Design review of a minibinder against a staphylococcal MarR family regulator

Target, a MarR family regulatory protein from Staphylococcus: MTNYAVQTIREIQEIALKSKFDANEAIQDLGLSAQQGRIIKYIYTHQDQSVSQKDLADYFNVSTASIGGSLKVLEKHNYIKRTRKHENARQYDIIVLPLGESIIDDFDKKIKENNEKYKSFLSEEDFKTLHELLVKIKTQF

Starting binder, 65 residues: MKIILILKIMMLISEMEDVIEDYNMMKEAEGEDSPEFKEFAKDAKDNLREISEKIYEVLEELEQQ

Co-folded model of the target and the binder:
Amino acid sequence: MTNYAVQTIREIQEIALKSKFDANEAIQDLGLSAQQGRIIKYIYTHQDQSVSQKDLADYFNVSTASIGGSLKVLEKHNYIKRTRKHENARQYDIIVLPLGESIIDDFDKKIKENNEKYKSFLSEEDFKTLHELLVKIKTQF
Amino acid sequence: MKIILILKIMMLISEMEDVIEDYNMMKEAEGEDSPEFKEFAKDAKDNLREISEKIYEVLEELEQQ
Repeated sequence: MTNYAVQTIREIQEIALKSKFDANEAIQDLGLSAQQGRIIKYIYTHQDQSVSQKDLADYFNVSTASIGGSLKVLEKHNYIKRTRKHENARQYDIIVLPLGESIIDDFDKKIKENNEKYKSFLSEEDFKTLHELLVKIKTQF
Repeated sequence: MKIILILKIMMLISEMEDVIEDYNMMKEAEGEDSPEFKEFAKDAKDNLREISEKIYEVLEELEQQ
């Protein structure tokens, strides 16, 4: 019983690492990392609500310094722009530029295609059960 | 709990990988001699040090369990 709990957490860890590697490989020819793609997409879907660097750090569960670096790379490549919409010069609104919009569809398509291979690993019924169990575990964090 | 702490370490390592990828992309885009890259590189190195310190703190907590 205790043996299976520890083994299961290790398996989740290994699957997560392989999944990240697979995703980066799948979008490699787009010239951005999977995390960068997820950041652009998050900004695009939420930009009417004023997206901050802190919002991104909280959502992705990483430091604001890490997000800050990613945003500088994305801005350098003209995928996003930081703008000050208010007289309060300390805060930025982040918007997705046309080049960033065009790459989101390609990113989503490649990630979806990459994830299709996982469908054959288990039956739909087994995936449903696994999903429910993983959600139970996740809510303990 | 030991398992939760191990998962935290792996997430911090994943964060470091993302920082390193950003570093390499900025270096390619700006060039090593660019003032903008030199500032970016300094910030990236400071950030990696902070992430390493978080990993060390988790390892210390793990030893007490």

The site was mostly helical. The binder's first helix ran from a hydrophobic patch around target I9 and F141, past target K20 and a polar stretch including S63, S66 and S70, to target V73 and K76. Its second helix lay against target residues from A65 to V73. Nothing here was measured: the structures were predicted, and every change in binding was a computational model's estimate. Each variant was built on, and compared with, the best design so far, called the template. All substitutions were in the binder, and target residues are identified as such.

The first variant combined D43R and I51L in the second helix. D43 had formed a salt bridge with target K72, while I51 only grazed target S66. The calculation was essentially indifferent, and the template stayed. R43 found no steady partner and L51 remained marginal. Since reversing the charge cost so little, that salt bridge was probably dispensable.

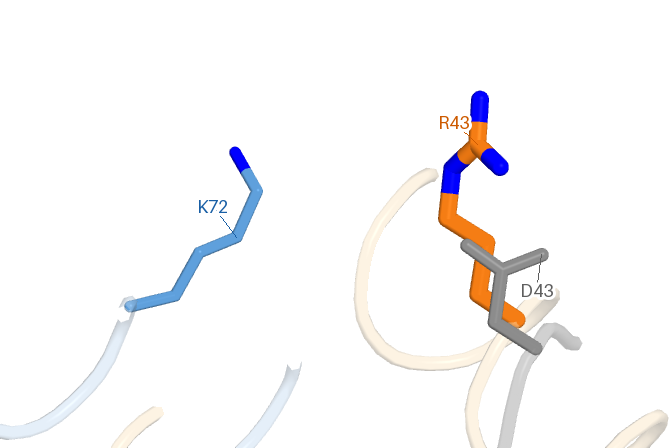
D43R beside target K72, with the old side chain in gray, the new one in orange and target residues in blue. In every panel, a dashed line is a polar contact in that particular model; the description keeps to bonds found in a majority of the models.

Next came A29I, F40Y and V58L. A29 had rested against target K76, F40 lay on target G69, K72 and V73, and V58 had no stable target contact. The calculation favored this variant, which became the template. I29 reached target H77 as well as K76. Y40 gave up target V73 but hydrogen-bonded to the backbone of target G69, while L58 stayed off the interface. Both the larger aliphatic group and the added hydroxyl plausibly helped, though neither was tested alone.

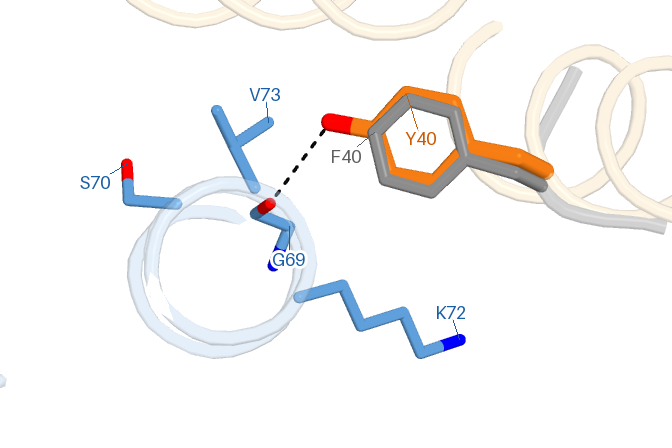
F40Y with target G69, S70, K72 and V73.

M10K and N47E put charges at two neutral positions. M10 had touched target Q13, and N47 sat against target A65 and hydrogen-bonded to target S66. The pair was expected to hurt badly and was dropped. No reliable bound arrangement emerged, so new contacts could not be read. Either charge may have been hard to accommodate against these uncharged partners.

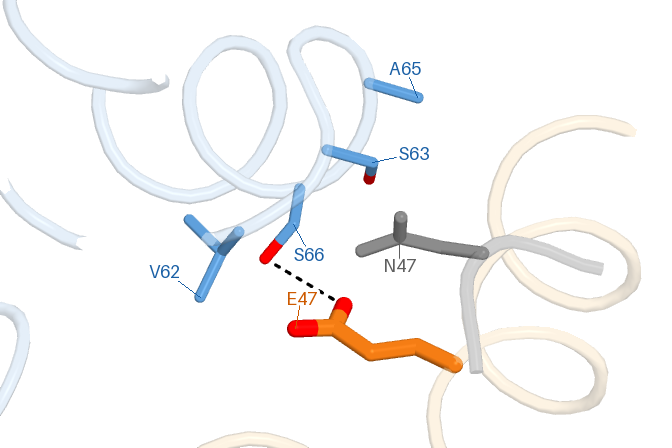
N47E among target V62, S63, A65 and S66.

L12K, I13T and E61A replaced residues that had no consistent contact with the target. Predicted binding hardly moved, and the template was kept. The new side chains also stayed clear of the target, which probably explained why such different chemistry was tolerated.

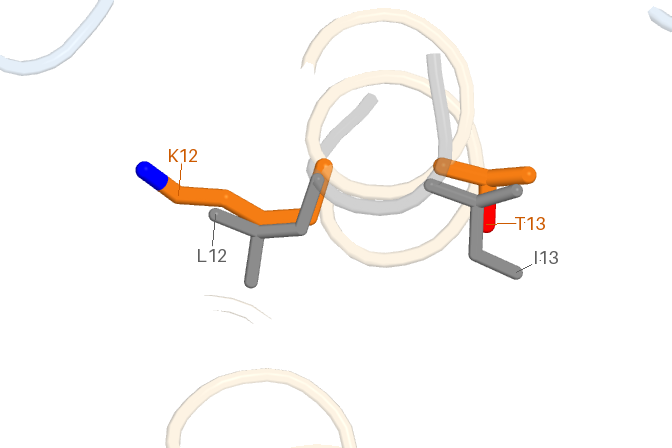
L12K and I13T, with no target residue near enough to draw.

E21D shortened a side chain that brushed target N24 and S33, and L59E changed one away from the interface. Together they were expected to help, and both were carried forward. D21 merely skimmed target S33, and E59 engaged nothing on the target. The contacts did not explain the gain.

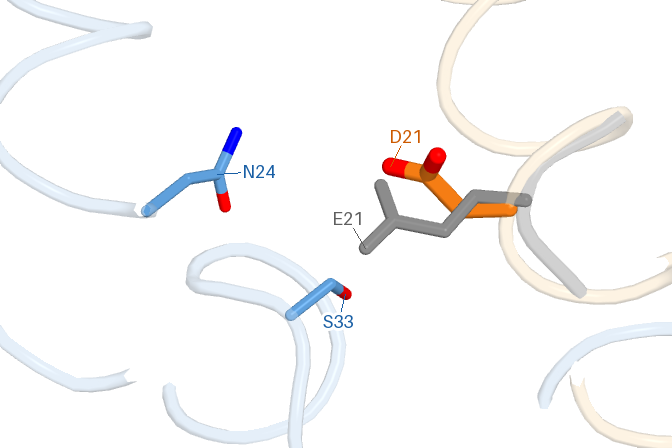
E21D near target N24 and S33.

The following variant carried E30K and Y40R. E30 had been salt-bridged to target K76, and Y40 had bonded to the backbone of target G69 while leaning on target K72. The calculation strongly disfavored the change, leaving the template in place. The binder's position could no longer be predicted with confidence. Both new positive charges would have faced target lysines, making repulsion a reasonable suspect, although loss of the ring could also have mattered.

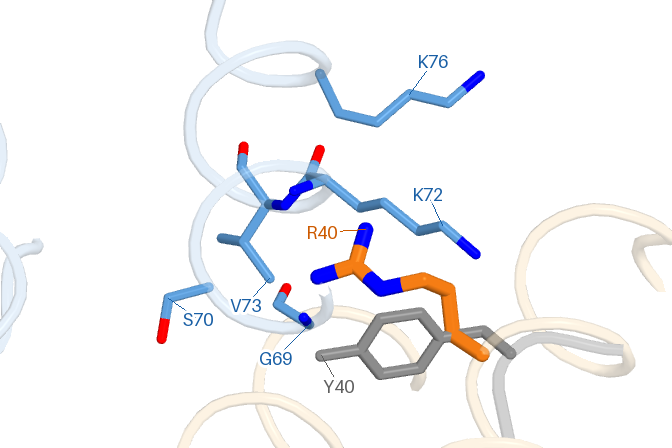
Y40R laid onto the template's pose, with target G69, S70, K72, V73 and K76.

I4V, I6V and E15Q were tried together. I4 had contacted target F141, and I6 lightly touched target Q13. E15 lay against target V62 and S66, hydrogen-bonding to S66 and to both the side chain and backbone of target S63. This set was expected to hurt and was not kept. Yet Q15 preserved those contacts, V4 added target Q140, and V6 met target I9. An amide may have accepted hydrogen bonds less strongly than a carboxylate, or the valines may have buried less surface; the contacts alone showed no cause.

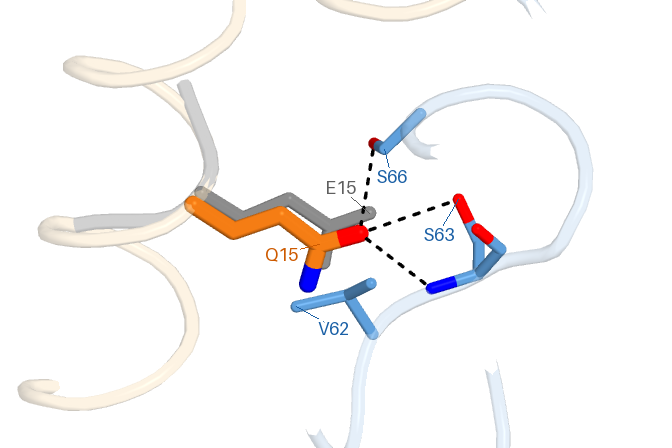
E15Q with target V62, S63 and S66.

L7M altered a residue nestled against target I9 and F141, and Y40H replaced the ring lying over target G69 and K72. The variant was disfavored, so the template stood. M7 kept the same partners, but H40 lost target K72 and the hydrogen bond to the G69 backbone. The shorter ring may have been unable to span this surface, and a new salt bridge from binder E36 to target K76 did not rescue the design.

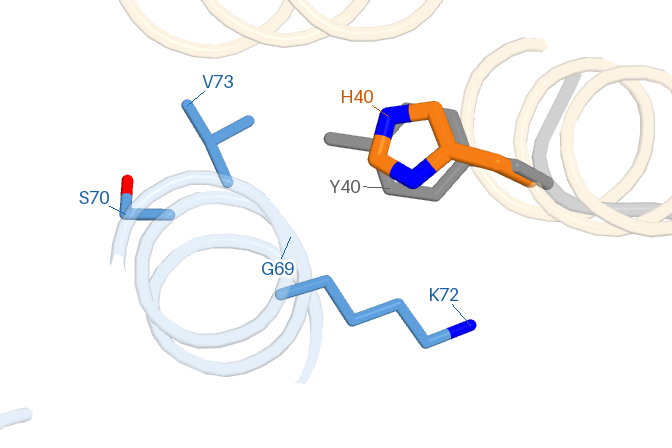
Y40H beside target G69, S70, K72 and V73.

E15I and D22A exchanged two acids for nonpolar residues. E15 had bonded to target S63 and S66, while D22 hydrogen-bonded to target Q36 and S70 and touched target V73. A large loss of binding was predicted, and the variant was set aside. The model found no dependable placement for the binder. Neither replacement side chain could form hydrogen bonds, so the pair probably removed the polar anchoring at the center of the site.

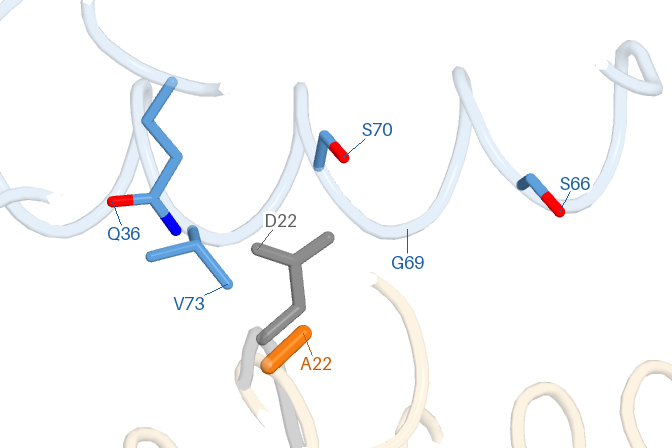
D22A laid onto the template's pose, with target Q36, S66, G69, S70 and V73.

Two further first-helix substitutions were I3F and E17L. I3 had touched target I9, and E17 formed a salt bridge with target K20. This combination was favored by the calculation and became the template. F3 reached target I137 in addition to I9, and L17 lay against target K20. The ring likely covered more of the hydrophobic patch, while leucine could use the lysine's hydrocarbon stem. Nearby contacts shifted too: binder S14 lost a backbone hydrogen bond to target K20, and binder E36 paired with target K76.

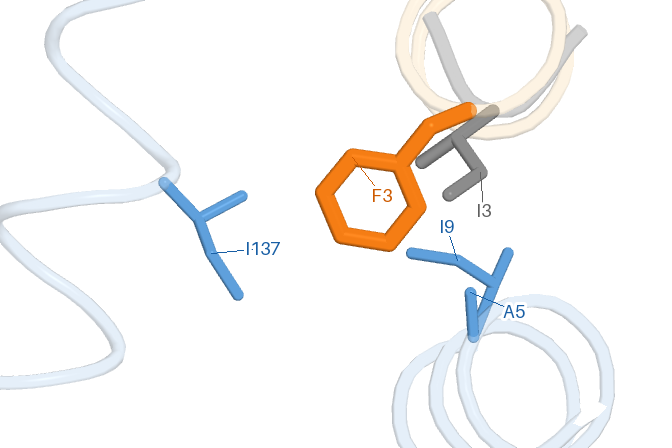
I3F with target A5, I9 and I137.

F3Y added a hydroxyl to the ring contacting target I9 and I137, and E15H replaced the acid held by target S63 and S66. These were expected to hurt severely, and neither was retained. Y3 left target I137 for A5 and V6, keeping I9. H15 lost both target serines, bonding instead to the backbone of target N61 while still touching V62. Losing the serine network seemed a likely cause, though the displaced ring may have shared the blame.

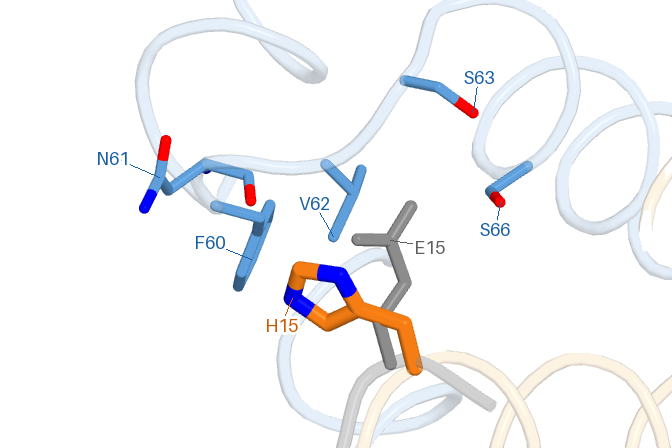
E15H among target F60, N61, V62, S63 and S66.

Another variant joined L7Q, M10K and V19Y. L7 had sat on target I9 and F141, M10 on target Q13 and A16, and V19 just reached target S66. The calculation disfavored it heavily, and the template was unchanged. No trustworthy complex was obtained. Polar groups may have been poorly suited to the hydrophobic end of the site, and tyrosine may have crowded its center, but these effects could not be separated.

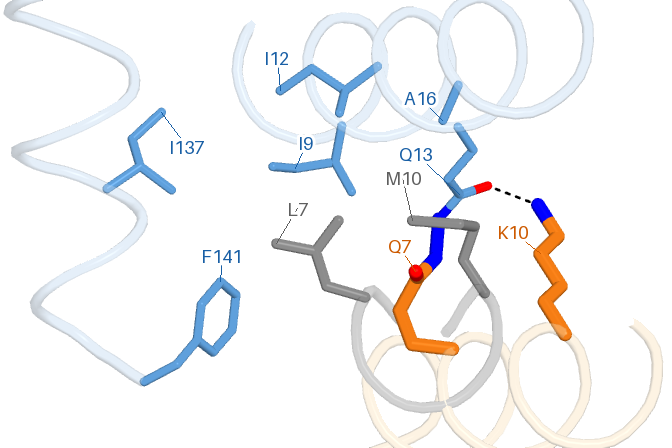
L7Q and M10K with target I9, I12, Q13, A16, I137 and F141.

M10T shortened the residue touching target Q13 and A16, alongside E50D, which lay off the interface. The computed result was about even, so the template remained. T10 lost target A16 but hydrogen-bonded to target Q13, and binder F3 gained target F141. The gains may have offset the loss, suggesting that position 10 did not require a long hydrophobic side chain.

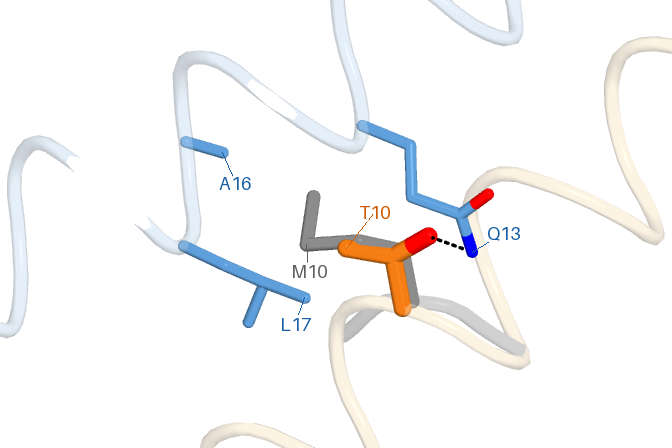
M10T near target Q13, A16 and L17.

L7M was then paired with E30M. L7 had contacted target I9 and F141, and E30 supplied a salt bridge to target K76. The pair was expected to hurt and was discarded. M7 again kept its partners, whereas M30 touched target K76 without the charge pairing. That loss offered one explanation. However, both variants containing L7M were disfavored, so the more flexible methionine may also have fitted less well than leucine.

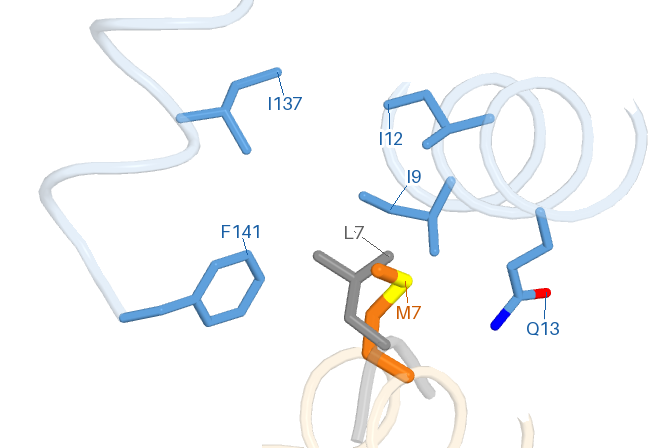
L7M with target I9, I12, Q13, I137 and F141.

E36N and D43E changed second-helix acids that were salt-bridged to target K76 and K72, respectively. The calculation neither favored nor disfavored them appreciably, and they were not adopted. E43 maintained its bridge, while N36 scarcely reached target K76. The bridge from position 36 therefore appeared to contribute little.

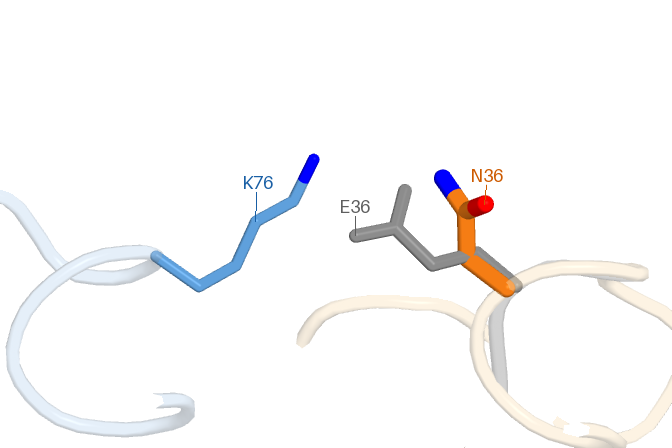
E36N beside target K76.

I13R and Y23V replaced two first-helix residues without steady target partners. The variant was expected to help and took over as the template. Neither R13 nor V23 engaged the target. Elsewhere, binder M25 exchanged target Y79 for L32 and Q36, and binder M10 lost target A16. A subtle change in how the helix sat was possible, but no direct contact accounted for the improvement.

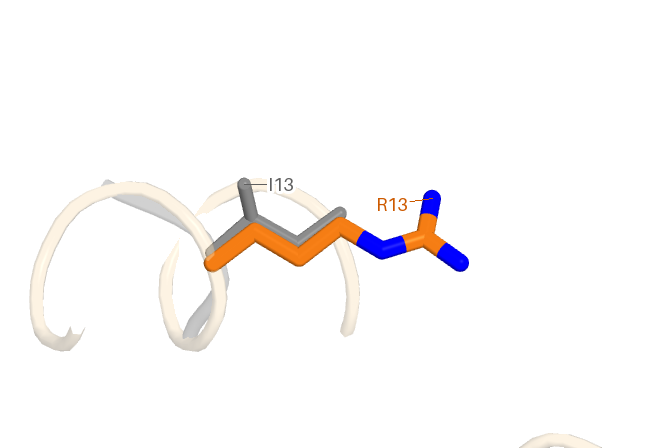
I13R, with no target residue close enough to be shown.

V19D and D22E modified the center of the interface. V19 had been at the edge of target S66, and D22 bonded to target Q36 and S70. The calculation disfavored this pair, and the template held. D19 gained a hydrogen bond to target S66 and E22 kept all of the aspartate's contacts, although binder M25 lost target H77. Another acid close to binder E15 and D18 may have been costly, or the longer glutamate may have shifted the helix.

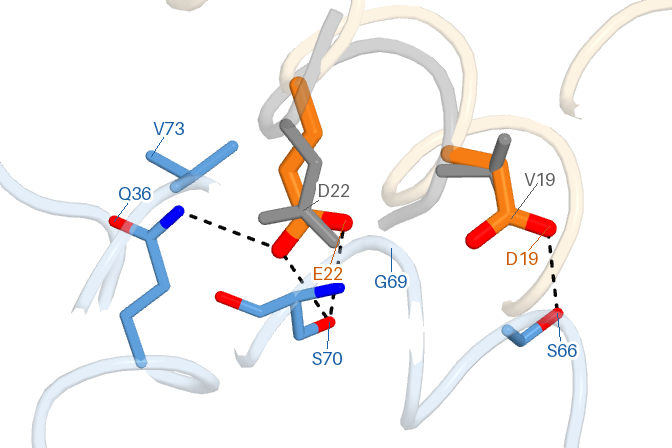
D22E and V19D with target Q36, S66, G69, S70 and V73.

F3I restored the starting residue where phenylalanine touched target I9 and I137, and M10K replaced the methionine against target Q13. Predicted binding fell, and both were rejected. I3 contacted target V6 and I9 but not I137, consistent with the ring's reach being useful. K10 still touched target Q13, so lysine could fit there, though every variant containing it was disfavored and none tested it alone.

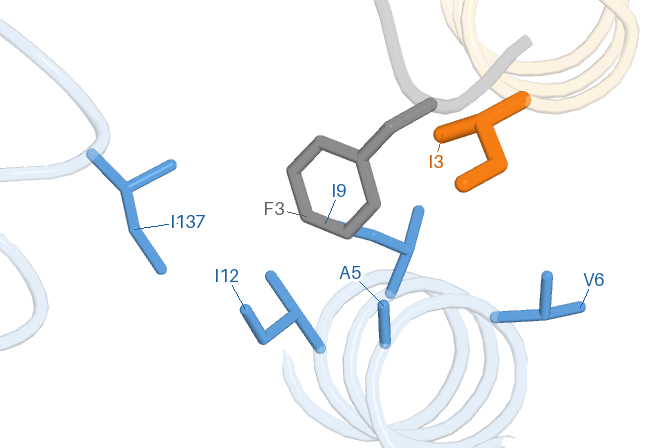
F3I among target A5, V6, I9, I12 and I137.

D21L changed a residue resting on target S33, and M25Y one that spanned target L32, Q36, V73 and H77. The calculation came out against them, and the template stayed. L21 retained target S33. Y25 moved toward the target loop at G31, L32 and S33 and bonded to the L32 backbone, abandoning Q36, V73 and H77. The rigid ring may have suited this hollow less well than methionine.

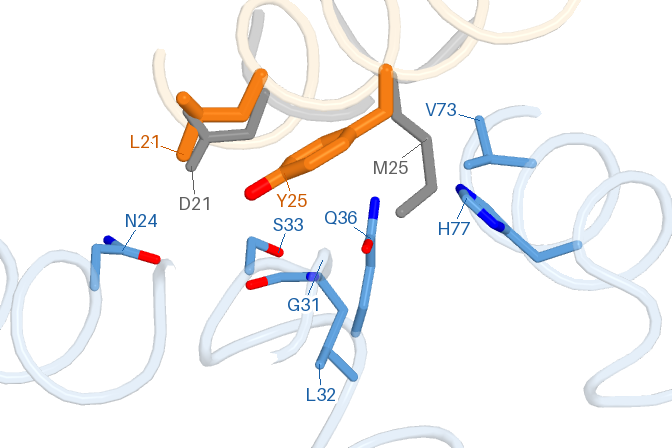
M25Y and D21L with target N24, G31, L32, S33, Q36, V73 and H77.

The best design overall was the template established by I13R and Y23V, which also carried I3F, E17L, E21D, A29I, F40Y, V58L and L59E. The calculation favored it by a wide margin over the start, and its interface was confidently predicted.

Final binder: MKFILILKIMMLRSEMLDVIDDVNMMKEIEGEDSPEFKEYAKDAKDNLREISEKIYELEEELEQQ

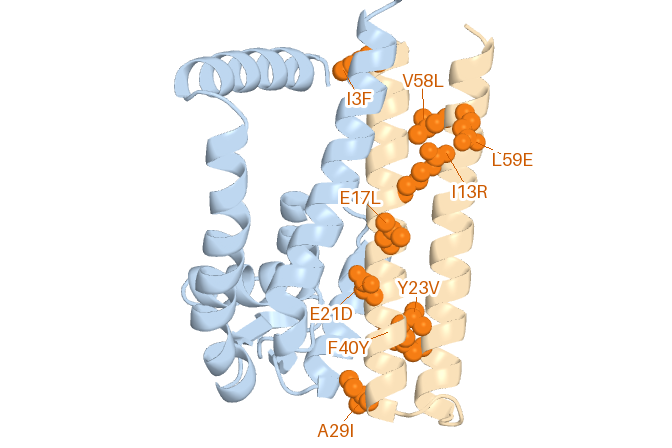
The whole final complex, with the target in pale blue, the binder in pale orange and side chains that differ from the start as orange spheres.

The predictions favored a polar center flanked by hydrophobic contacts, although substitutions always came in groups, leaving individual preferences as inferences. In the center, they favored binder E15 for target S63 and S66, and binder D22 for target Q36 and S70, with binder D18 paired to target K20 and neutral N47 beside target S66. At one end, they favored nonpolar F3, I4 and L7 on the binder against target I9, I137 and F141, with methionine or threonine at binder position 10. At the other, they favored flexible M25 and aliphatic I29 around target V73 and H77, acidic E30 facing target K76, and Y40 reaching the target G69 backbone. The binder's salt bridges from positions 36 and 43 appeared optional. The calculation argued against stripping the central acids or adding another at binder position 19, placing positive charges at 30 and 40, putting lysine at 10, and introducing polar groups at 3 or 7.